# Antibody Fv variants against the archaeal 50S ribosomal protein L18e

The target was 50S ribosomal protein L18e from Archaea, and the binder was an antibody Fv, with each chain numbered sequentially from its first residue.

Target sequence: MKEKKENKNSKSAFWERAFSLLQKPRRSKKGMNLSRLSSITKEGDTVLVTDKLLGSGKMTHKLTIACDRFSASASALLKKAGCKVQSIAQLRKENPKGTGVMLVK

Starting binder, VH and VL: VH: QVQLQQPGAELVKPGTSMKLSCKASGYTSTYTQLHWVKQRPGQGLEWIGMILTQIEMGKYNENFKSKATLTVDKSSSTAYMQFSSLTSEDSAVYYCVRQDLDRGYYPPNELYWGQGTTLTVSS VL: DIVLTQSPASLAVSLGQRATISCRASESLIKRGDDLLHWYQQKPGQPPKLLIFRASNRASGIPVRFSGSGSRTDFTLTINPVEADDVATYYCHQTRSDPQTFGSGTKLEIK

Here is the predicted structure of the unmutated complex.
């Protein structure tokens, strides 16, 4: 195992991009509706959503979704579609390099 | 209104490791940038780094990467800065600074400063 | 690292007069159309207090006698008129690039 410094400061291009998007001011964030999310993803994808998920539209397939902000209607529709939902922090703990995760803004 | 609670003073011996705390109260959010700033008399203000609480990922000023580690305990709304091996050069006032990202818009006027912890490292 | 050069280091101004504090950045502080330069007031034993954000916007509760101007690399904090409560050290602060950096400060005193 490499030194503590390398582990504490290891870089992941995915998480650096996610960090940048998550720290943006709310005035620059518009929300992500479920139809758009569905249109850019495929069955079984793991996605990180950096914006609020809005309950407009429909989710047409199963995803694993890391997101911290949902409207109540979005949460219900994602559950109905069979999506797995988890926090962004939990995704980072499980996948520190971000391998195979799609970043959706 | 968010208030940040920091211990007022800490006195420690050189070579020890310790953790400074910054506890938020009054209003809590999971979407927070938490920054740490060092101030020595006569040397002005230095940005140590920040942690984005959503993903518990820190970014550091290069001058502090080997000295400080930033963490957060979301269950207690407390951020920590862990020092490695203190020296007299670490004697300073340390501020935590919180910016909540979920307040509807972004301006710096949403910044909340702790009162600071005066750290004295003395043999 | 972006260097912020404040001038003067100290300033003595009569009550009722204008105080002008300069901050010059080693690189442009513009990002996405905003000047990411901020001004703080600090009194002894207190944390810094935000006065001006993004070059020219007064923070909540800050009197109109505090104003900020400038863009890109050259910025000014103006206090007009100066009151006794304004005795403090003033810092500029940039958030354009990591690491965030501060000016060395300007101490304001009353003549």
């Amino acid at each position: 195992m490499k030194e503590k410094k390398e582990n504490k400061n290891s870089k992941s291009a995915f998480w650096e991009r996610a960090f940048s998007l998550l720290q943006k001011p709310r005035r620059s964030k518009k929300g992500m509706n479920l139809s758009r999310l569905s249109s850019i993803t495929k069955e079984g994808d793991t996605v990180l959503v950096t914006d609020k998920l809005l309950g407009s539209g429909k989710m047409t397939h199963k995803l694993t979704i890391a997101c911290d902000r949902f409207s109540a209607s979005a949460s219900a529709l994602l559950k109905k579609a069979g999506c797995k939902v988890q926090s962004i922090a939990q995704l980072r703990k499980e996948n520190p390099k971000g391998t195979g995760v799609m970043l959706v803004k | 209104q968010v208030q940040l609670q920091q211990p007022g003073a800490e006195l420690v011996k050189p070579g020890t490791s310790m953790k400074l705390s910054c506890k938020a109260s009054g209003y809590t959010s999971t979407y927070t940038q938490l920054h740490w700033v060092k101030q020595r008399p006569g040397q002005g203000l230095e940005w140590i780094g920040m942690i984005l609480t959503q993903i518990e990922m820190g970014k550091y000023n290069e001058n502090f990467k080997s000295k400080a580690t930033l963490t957060v305990d979301k269950s207690s709304s407390t951020a920590y800065m862990q020092f490695s091996s203190l020296t007299s050069e670490d004697s300073a006032v340390y501020y935590c600074v919180r910016q909540d990202l979920d307040r509807g818009y972004y301006p710096p006027n949403e910044l909340y400063w702790g009162q600071g912890t005066t750290l004295t490292v003395s043999s | 690292d972006i260097v912020l050069t404040q001038s003067p280091a100290s300033l003595a101004v009569s009550l009722g007069q204008r105080a002008t504090i300069s901050c010059r950045a080693s690189e442009s502080l513009i990002k996405r159309g905003d000047d990411l330069l901020h001004w703080y007031q600090q009194k002894p034993g207190q944390p810094p207090k935000l006065l001006i954000f993004r070059a020219s916007n007064r923070a909540s509760g800050i009197p109109v006698r505090f104003s900020g101007s400038g863009s890109r690399t050259d910025f000014t904090l103006t206090i007009n008129p100066v009151e006794a409560d304004d005795v403090a050290t003033y810092y500029c602060h940039q958030t354009r690039s990591d690491p965030q950096t501060f000016g060395s400060g300007t101490k304001l005193e009353i003549k």

The structures and the binding outcomes below were all computed, the outcomes from scores of predicted interfaces, and none was measured.

## VH G104L

This mutant replaced G104, in CDR-H3, with leucine. Should the binder carry G104L, its affinity for the target was predicted to hold about steady, so the best design so far remained the starting one. G104 had made no lasting contact with the target. L104 only grazed target P25, while VH T69, in the framework, lost its packing against target K8. The new side chain probably sat too far out at the edge to matter much.

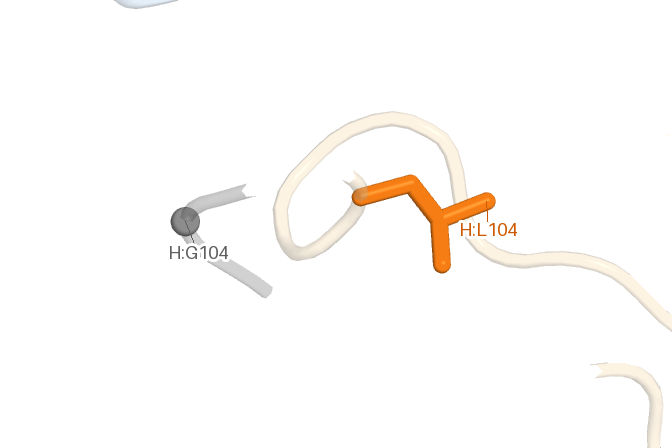
Close-up of VH G104L, the old binder laid onto the new pose, with the old side chain gray and the new one orange; target residues would be blue, but none is close enough to be drawn. In every panel, a dashed line is a polar contact in that particular model; the description keeps to bonds found in a majority of the models.

## VH Q33Y

The change was at Q33 in CDR-H1, from glutamine to tyrosine. With Q33Y in the binder, predicted affinity for the target fell far, and the starting design was kept. Q33 had touched target Q23 only lightly. No reliable placement emerged for the mutant, so the contacts of Y33 could not be read. The larger aromatic ring may have been too bulky for a position facing a polar glutamine.

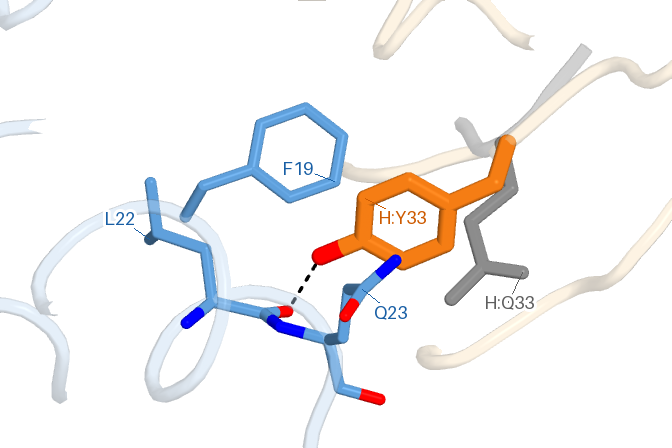
Close-up of VH Q33Y with target residues F19, L22 and Q23.

## VH Q54E

Here Q54, in CDR-H2, became glutamate. The predicted effect of Q54E was strongly unfavorable for binding, and the change was not carried forward. Q54 had lain lightly against target L22, D68, I88 and A89. The model gave no trustworthy pose for E54, but a likely problem was its negative charge, introduced near the acidic D68 of the target.

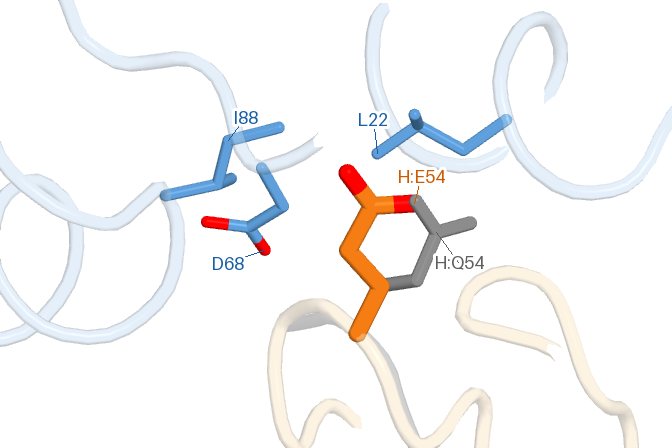
Close-up of VH Q54E with target residues L22, D68 and I88.

## VH L52V

This mutant shortened L52, also in CDR-H2, to valine. The affinity of the L52V variant was predicted to sink far below that of the best design so far, which stayed in place. L52 had packed against target F19. The mutant's binding mode was not resolved with any confidence. Valine is still hydrophobic but smaller, so the loss may reflect reduced contact with the phenylalanine.

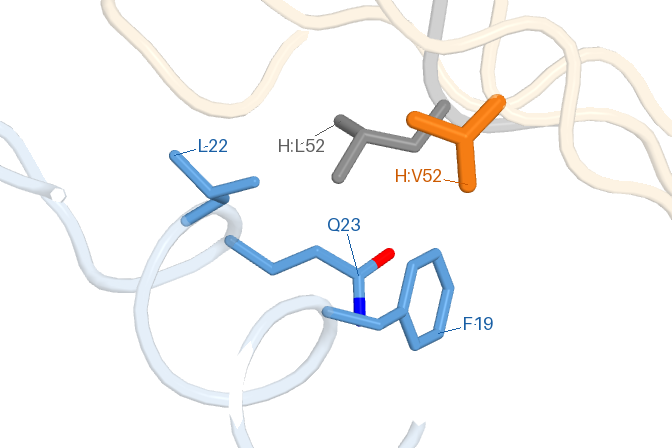
Close-up of VH L52V with target residues F19, L22 and Q23.

## VH D102P

D102, in CDR-H3, was changed to proline. Binding after D102P was predicted to be far weaker, and the starting design was again retained. D102 had come close to target R26, though only in light contact. The placement of P102 was too uncertain to interpret. Proline carries no charge, so losing an acidic partner for the arginine is a plausible cause.

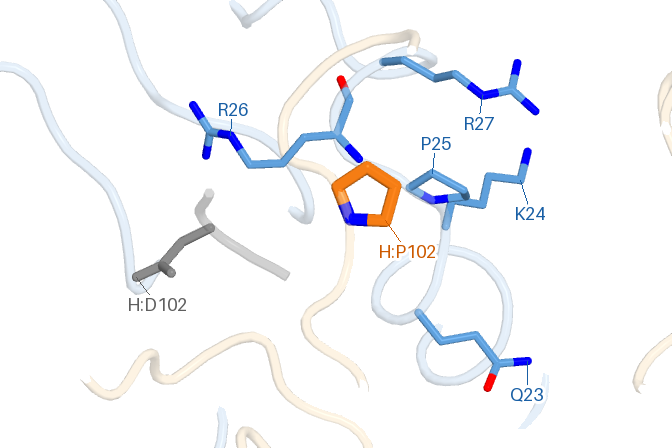
Close-up of VH D102P, the variant laid onto the earlier design's pose, with target residues Q23, K24, P25, R26 and R27.

## VH Y31R

In this mutant Y31, in CDR-H1, became arginine. Once Y31R was made, the interaction with the target was predicted to be strengthened, and the mutant became the best design so far. Y31 had packed against target R69. The side chain of R31 instead formed hydrogen bonds to the backbone of target L22 and K24. These polar contacts probably outweighed the like charges of R26 and R69 nearby.

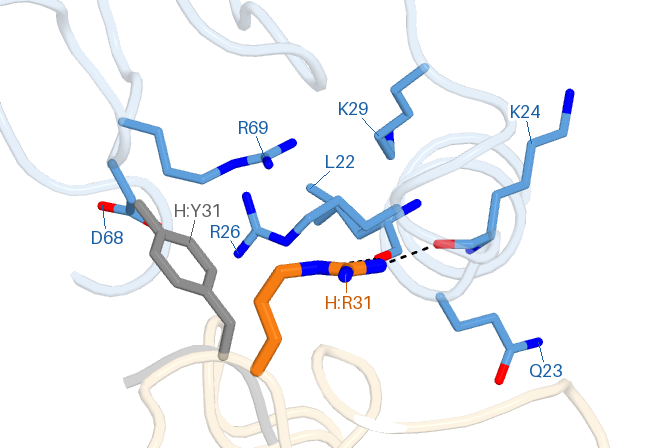
Close-up of VH Y31R with target residues L22, Q23, K24, R26, K29, D68 and R69.

## VH T32I, L34M and R103E

Three changes were added to the R31 design: T32I and L34M in CDR-H1, and R103E in CDR-H3. Should the binder carry all three, its affinity for the target was predicted to rise, and the triple mutant became the best design so far. None of the three positions had a lasting target contact before or after. The only recorded difference was that R31 now also lay near the like charge of target K29, which does not explain a gain. Exchanging a positive for a negative charge at position 103 might suit a target surface rich in lysine and arginine, but the changes were not separated.

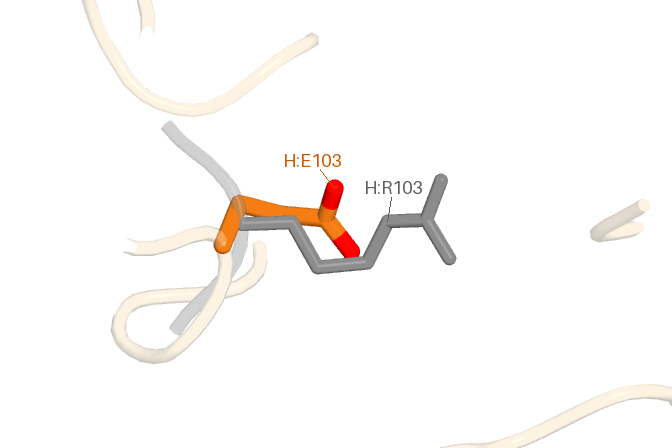
Close-up of VH R103E, with no target residue close enough to be drawn.

## VH L52P, L101F and Y105K

This mutant combined L52P in CDR-H2 with L101F and Y105K in CDR-H3. With these changes in the binder, predicted affinity for the target fell far, and the preceding triple mutant was kept. Before, L52 had packed on target F19, L101 on Q23 and Y105 on R27. Afterwards no dependable interface was predicted. Lysine at position 105 would place a positive charge near R27, a possible contributor, but the combination does not show which change did the harm.

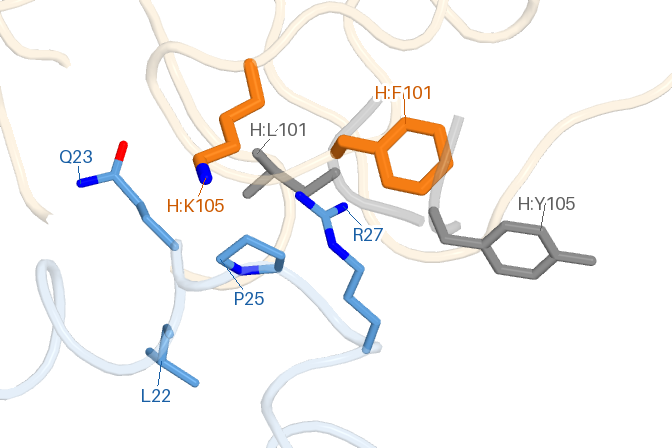
Close-up of VH L101F and Y105K with target residues L22, Q23, P25 and R27.

## VH I55L and D102V, VL R54K

The next mutant carried I55L in CDR-H2, D102V in CDR-H3 and R54K in CDR-L2 of the light chain. The predicted effect of the set was unfavorable for binding, and none was carried forward. L55 kept the contacts of I55 with target F19, L22 and I88 and added W15, while VL position 54 touched nothing steadily in either form. V102, however, lost the packing of D102 against target R26. Removing that acidic partner is the likeliest reason, although the three changes came together.

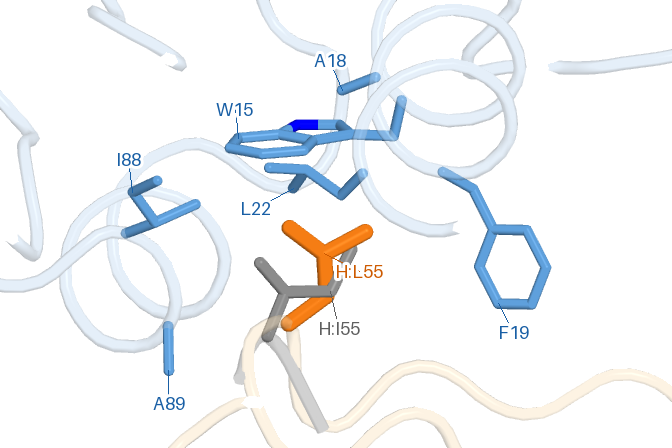
Close-up of VH I55L with target residues W15, A18, F19, L22, I88 and A89.

## VH D102Y

D102 was then changed alone, to tyrosine. The affinity of the D102Y variant was predicted to sink below that of the best design so far, which was retained. As with valine, the contact with target R26 disappeared, and Y102 found no steady replacement. R31 also moved out of range of the like charge of K29, evidently without compensating. The result fits a preference for a negative charge beside R26.

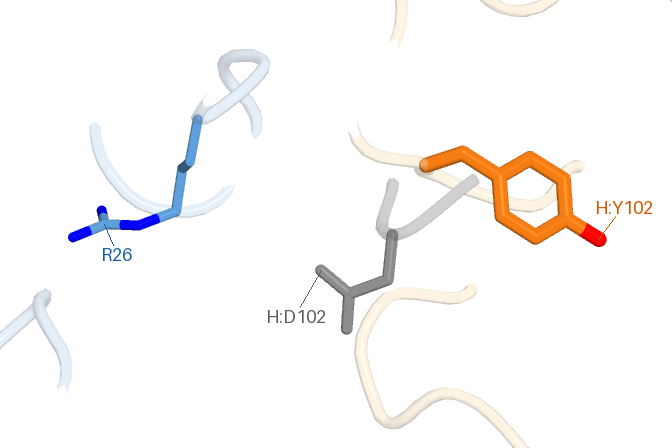
Close-up of VH D102Y with target residue R26.

## VH I55L, E56V and Y105F

This mutant joined I55L and E56V in CDR-H2 to Y105F in CDR-H3. Binding after these changes was predicted to be far weaker, so the best design so far did not change. L55 again matched the contacts of I55 and added target W15. V56 kept the backbone hydrogen bond to R92 but lost packing on A89, F105 only skimmed R27, and Q33 lost its hydrogen bond to Q23. New contacts from R31 and Q54 to D68, including a salt bridge from R31, did not make up the difference. Loss of the acidic side chain at position 56, beside a basic part of the target, may have contributed.

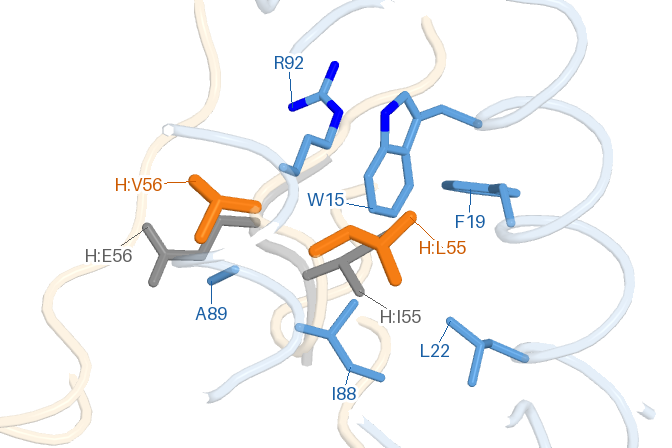
Close-up of VH I55L and E56V with target residues W15, F19, L22, I88, A89 and R92.

## VH I55S, K59N and Y105A

Three contacting residues were altered together: I55S and K59N in CDR-H2, and Y105A in CDR-H3. Once they were made, the interaction with the target was predicted to be severely undermined, and the changes were dropped. S55 kept packing only on target I88, losing F19 and L22. N59 still packed on F19 but lost the salt bridge with E16, and A105 no longer reached R27. The whole binder shifted, and a new salt bridge between R31 and D68 did not rescue it. Small or uncharged replacements probably left too little hydrophobic and ionic contact.

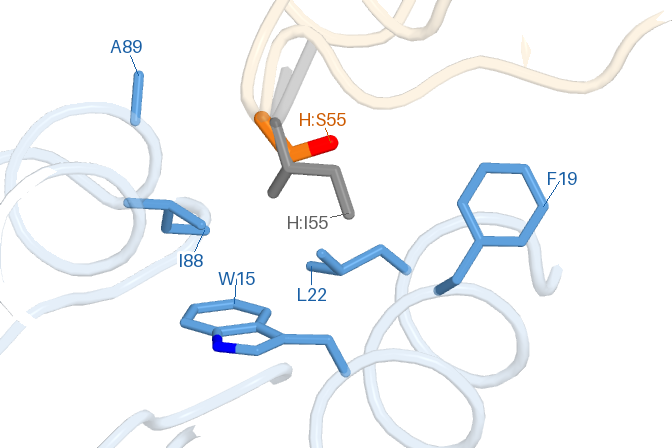
Close-up of VH I55S with target residues W15, F19, L22, I88 and A89.

## VH R31Y, K59P and L101F

This mutant returned R31 to tyrosine and added K59P in CDR-H2 and L101F in CDR-H3. Should the binder carry these changes, its affinity for the target was predicted to fall far, and R31, K59 and L101 were all kept. R31 had bonded to the backbone of target L22 and K24, K59 had paired with E16 and packed on F19, and L101 had packed on Q23. The mutant's new contacts remained unclear. Both positively charged side chains were gone, a plausible but unseparated cause.

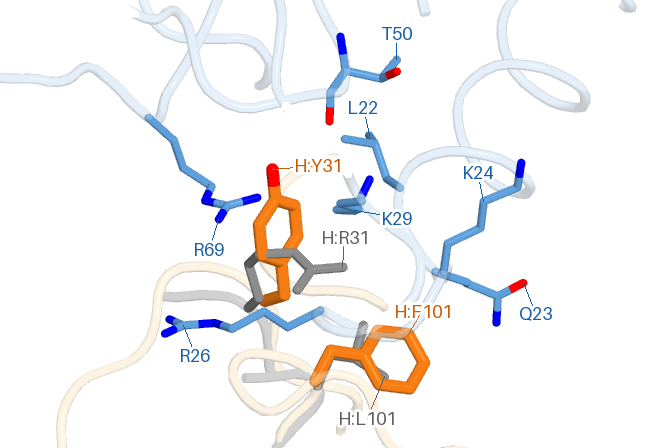
Close-up of VH R31Y and L101F, the variant laid onto the earlier design's pose, with target residues L22, Q23, K24, R26, K29, T50 and R69.

## VH Q54E, K59M and D102S

The changes here were Q54E and K59M in CDR-H2 and D102S in CDR-H3. With all three in the binder, predicted affinity for the target fell far, and the best design so far stood. Q54 had hydrogen-bonded to target D68, K59 had paired with E16, and D102 had packed on R26. No firm pose replaced that arrangement. The charge changes were all poorly matched to these neighbors, which may explain the loss without assigning it to one position.

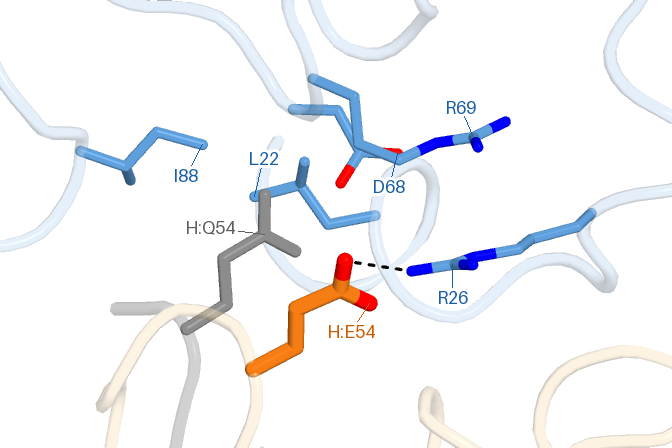
Close-up of VH Q54E with target residues L22, R26, D68, R69 and I88.

## VH Q54V

Finally, Q54 alone was changed to valine. The predicted effect of Q54V was favorable for binding, and the mutant became the best design so far. V54 gave up the hydrogen bond to target D68 but packed against D68 and L22. Nearby, L52 gained packing on L22, and I55 on W15 and R92. A compact hydrophobic side chain probably suited L22 better than the polar glutamine, without adding a charge near D68.

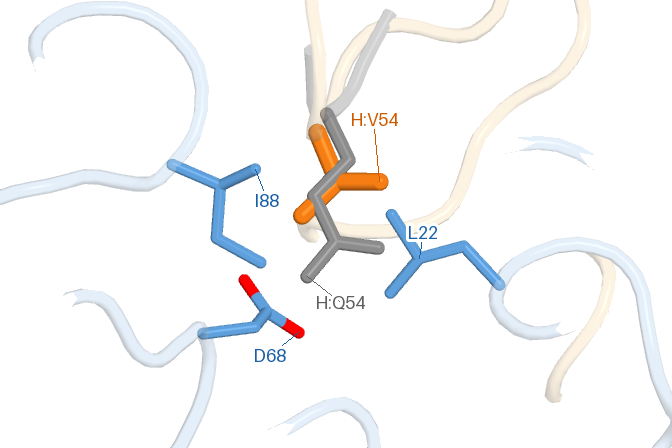
Close-up of VH Q54V with target residues L22, D68 and I88.

## Final sequence

The best design overall was this last mutant, carrying VH Y31R, T32I, L34M, Q54V and R103E. Its predicted binding was far better than that of the starting design.

Final binder, VH and VL: VH: QVQLQQPGAELVKPGTSMKLSCKASGYTSTRIQMHWVKQRPGQGLEWIGMILTVIEMGKYNENFKSKATLTVDKSSSTAYMQFSSLTSEDSAVYYCVRQDLDEGYYPPNELYWGQGTTLTVSS VL: DIVLTQSPASLAVSLGQRATISCRASESLIKRGDDLLHWYQQKPGQPPKLLIFRASNRASGIPVRFSGSGSRTDFTLTINPVEADDVATYYCHQTRSDPQTFGSGTKLEIK

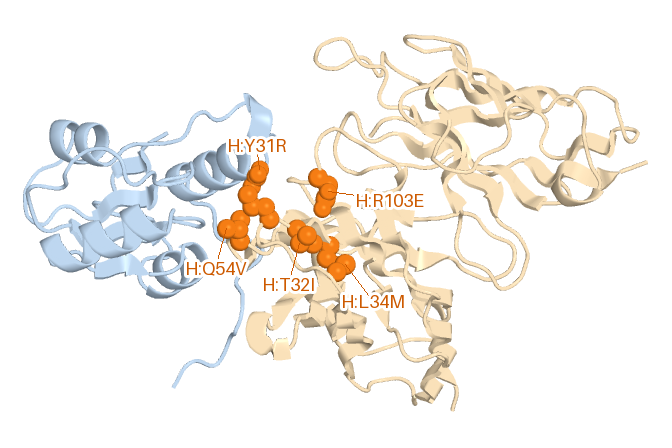
The whole final complex, with the target pale blue, the binder pale orange and the side chains that differ from the start shown as orange spheres.

## What this target wants from a binder

The predictions favor a hydrophobic center built by CDR-H2. VH L52, V54 and I55 met target W15, F19, L22 and I88. Leucine is the safest choice at 52, since even valine was predicted to be far worse. Position 54 favored valine over glutamine, and glutamate should be avoided near D68. Isoleucine served well at 55; leucine kept its contacts but was tested only alongside other changes, so its own effect is open.

Around that center, charge should be matched. D102 suited R26, and none of its four replacements helped, with proline and tyrosine tested alone. K59 paired with E16, and E56 with K93 in the final model; keeping both is prudent, though their replacements were tested only in combinations. R31 was favored for its hydrogen bonds to the target backbone, despite basic neighbors.

Q33 is best kept, as tyrosine was predicted to be far worse. L101 and Y105 also merit caution, but their separate contributions remain unresolved, as do those of T32I, L34M and R103E. Position 104 appeared tolerant of leucine.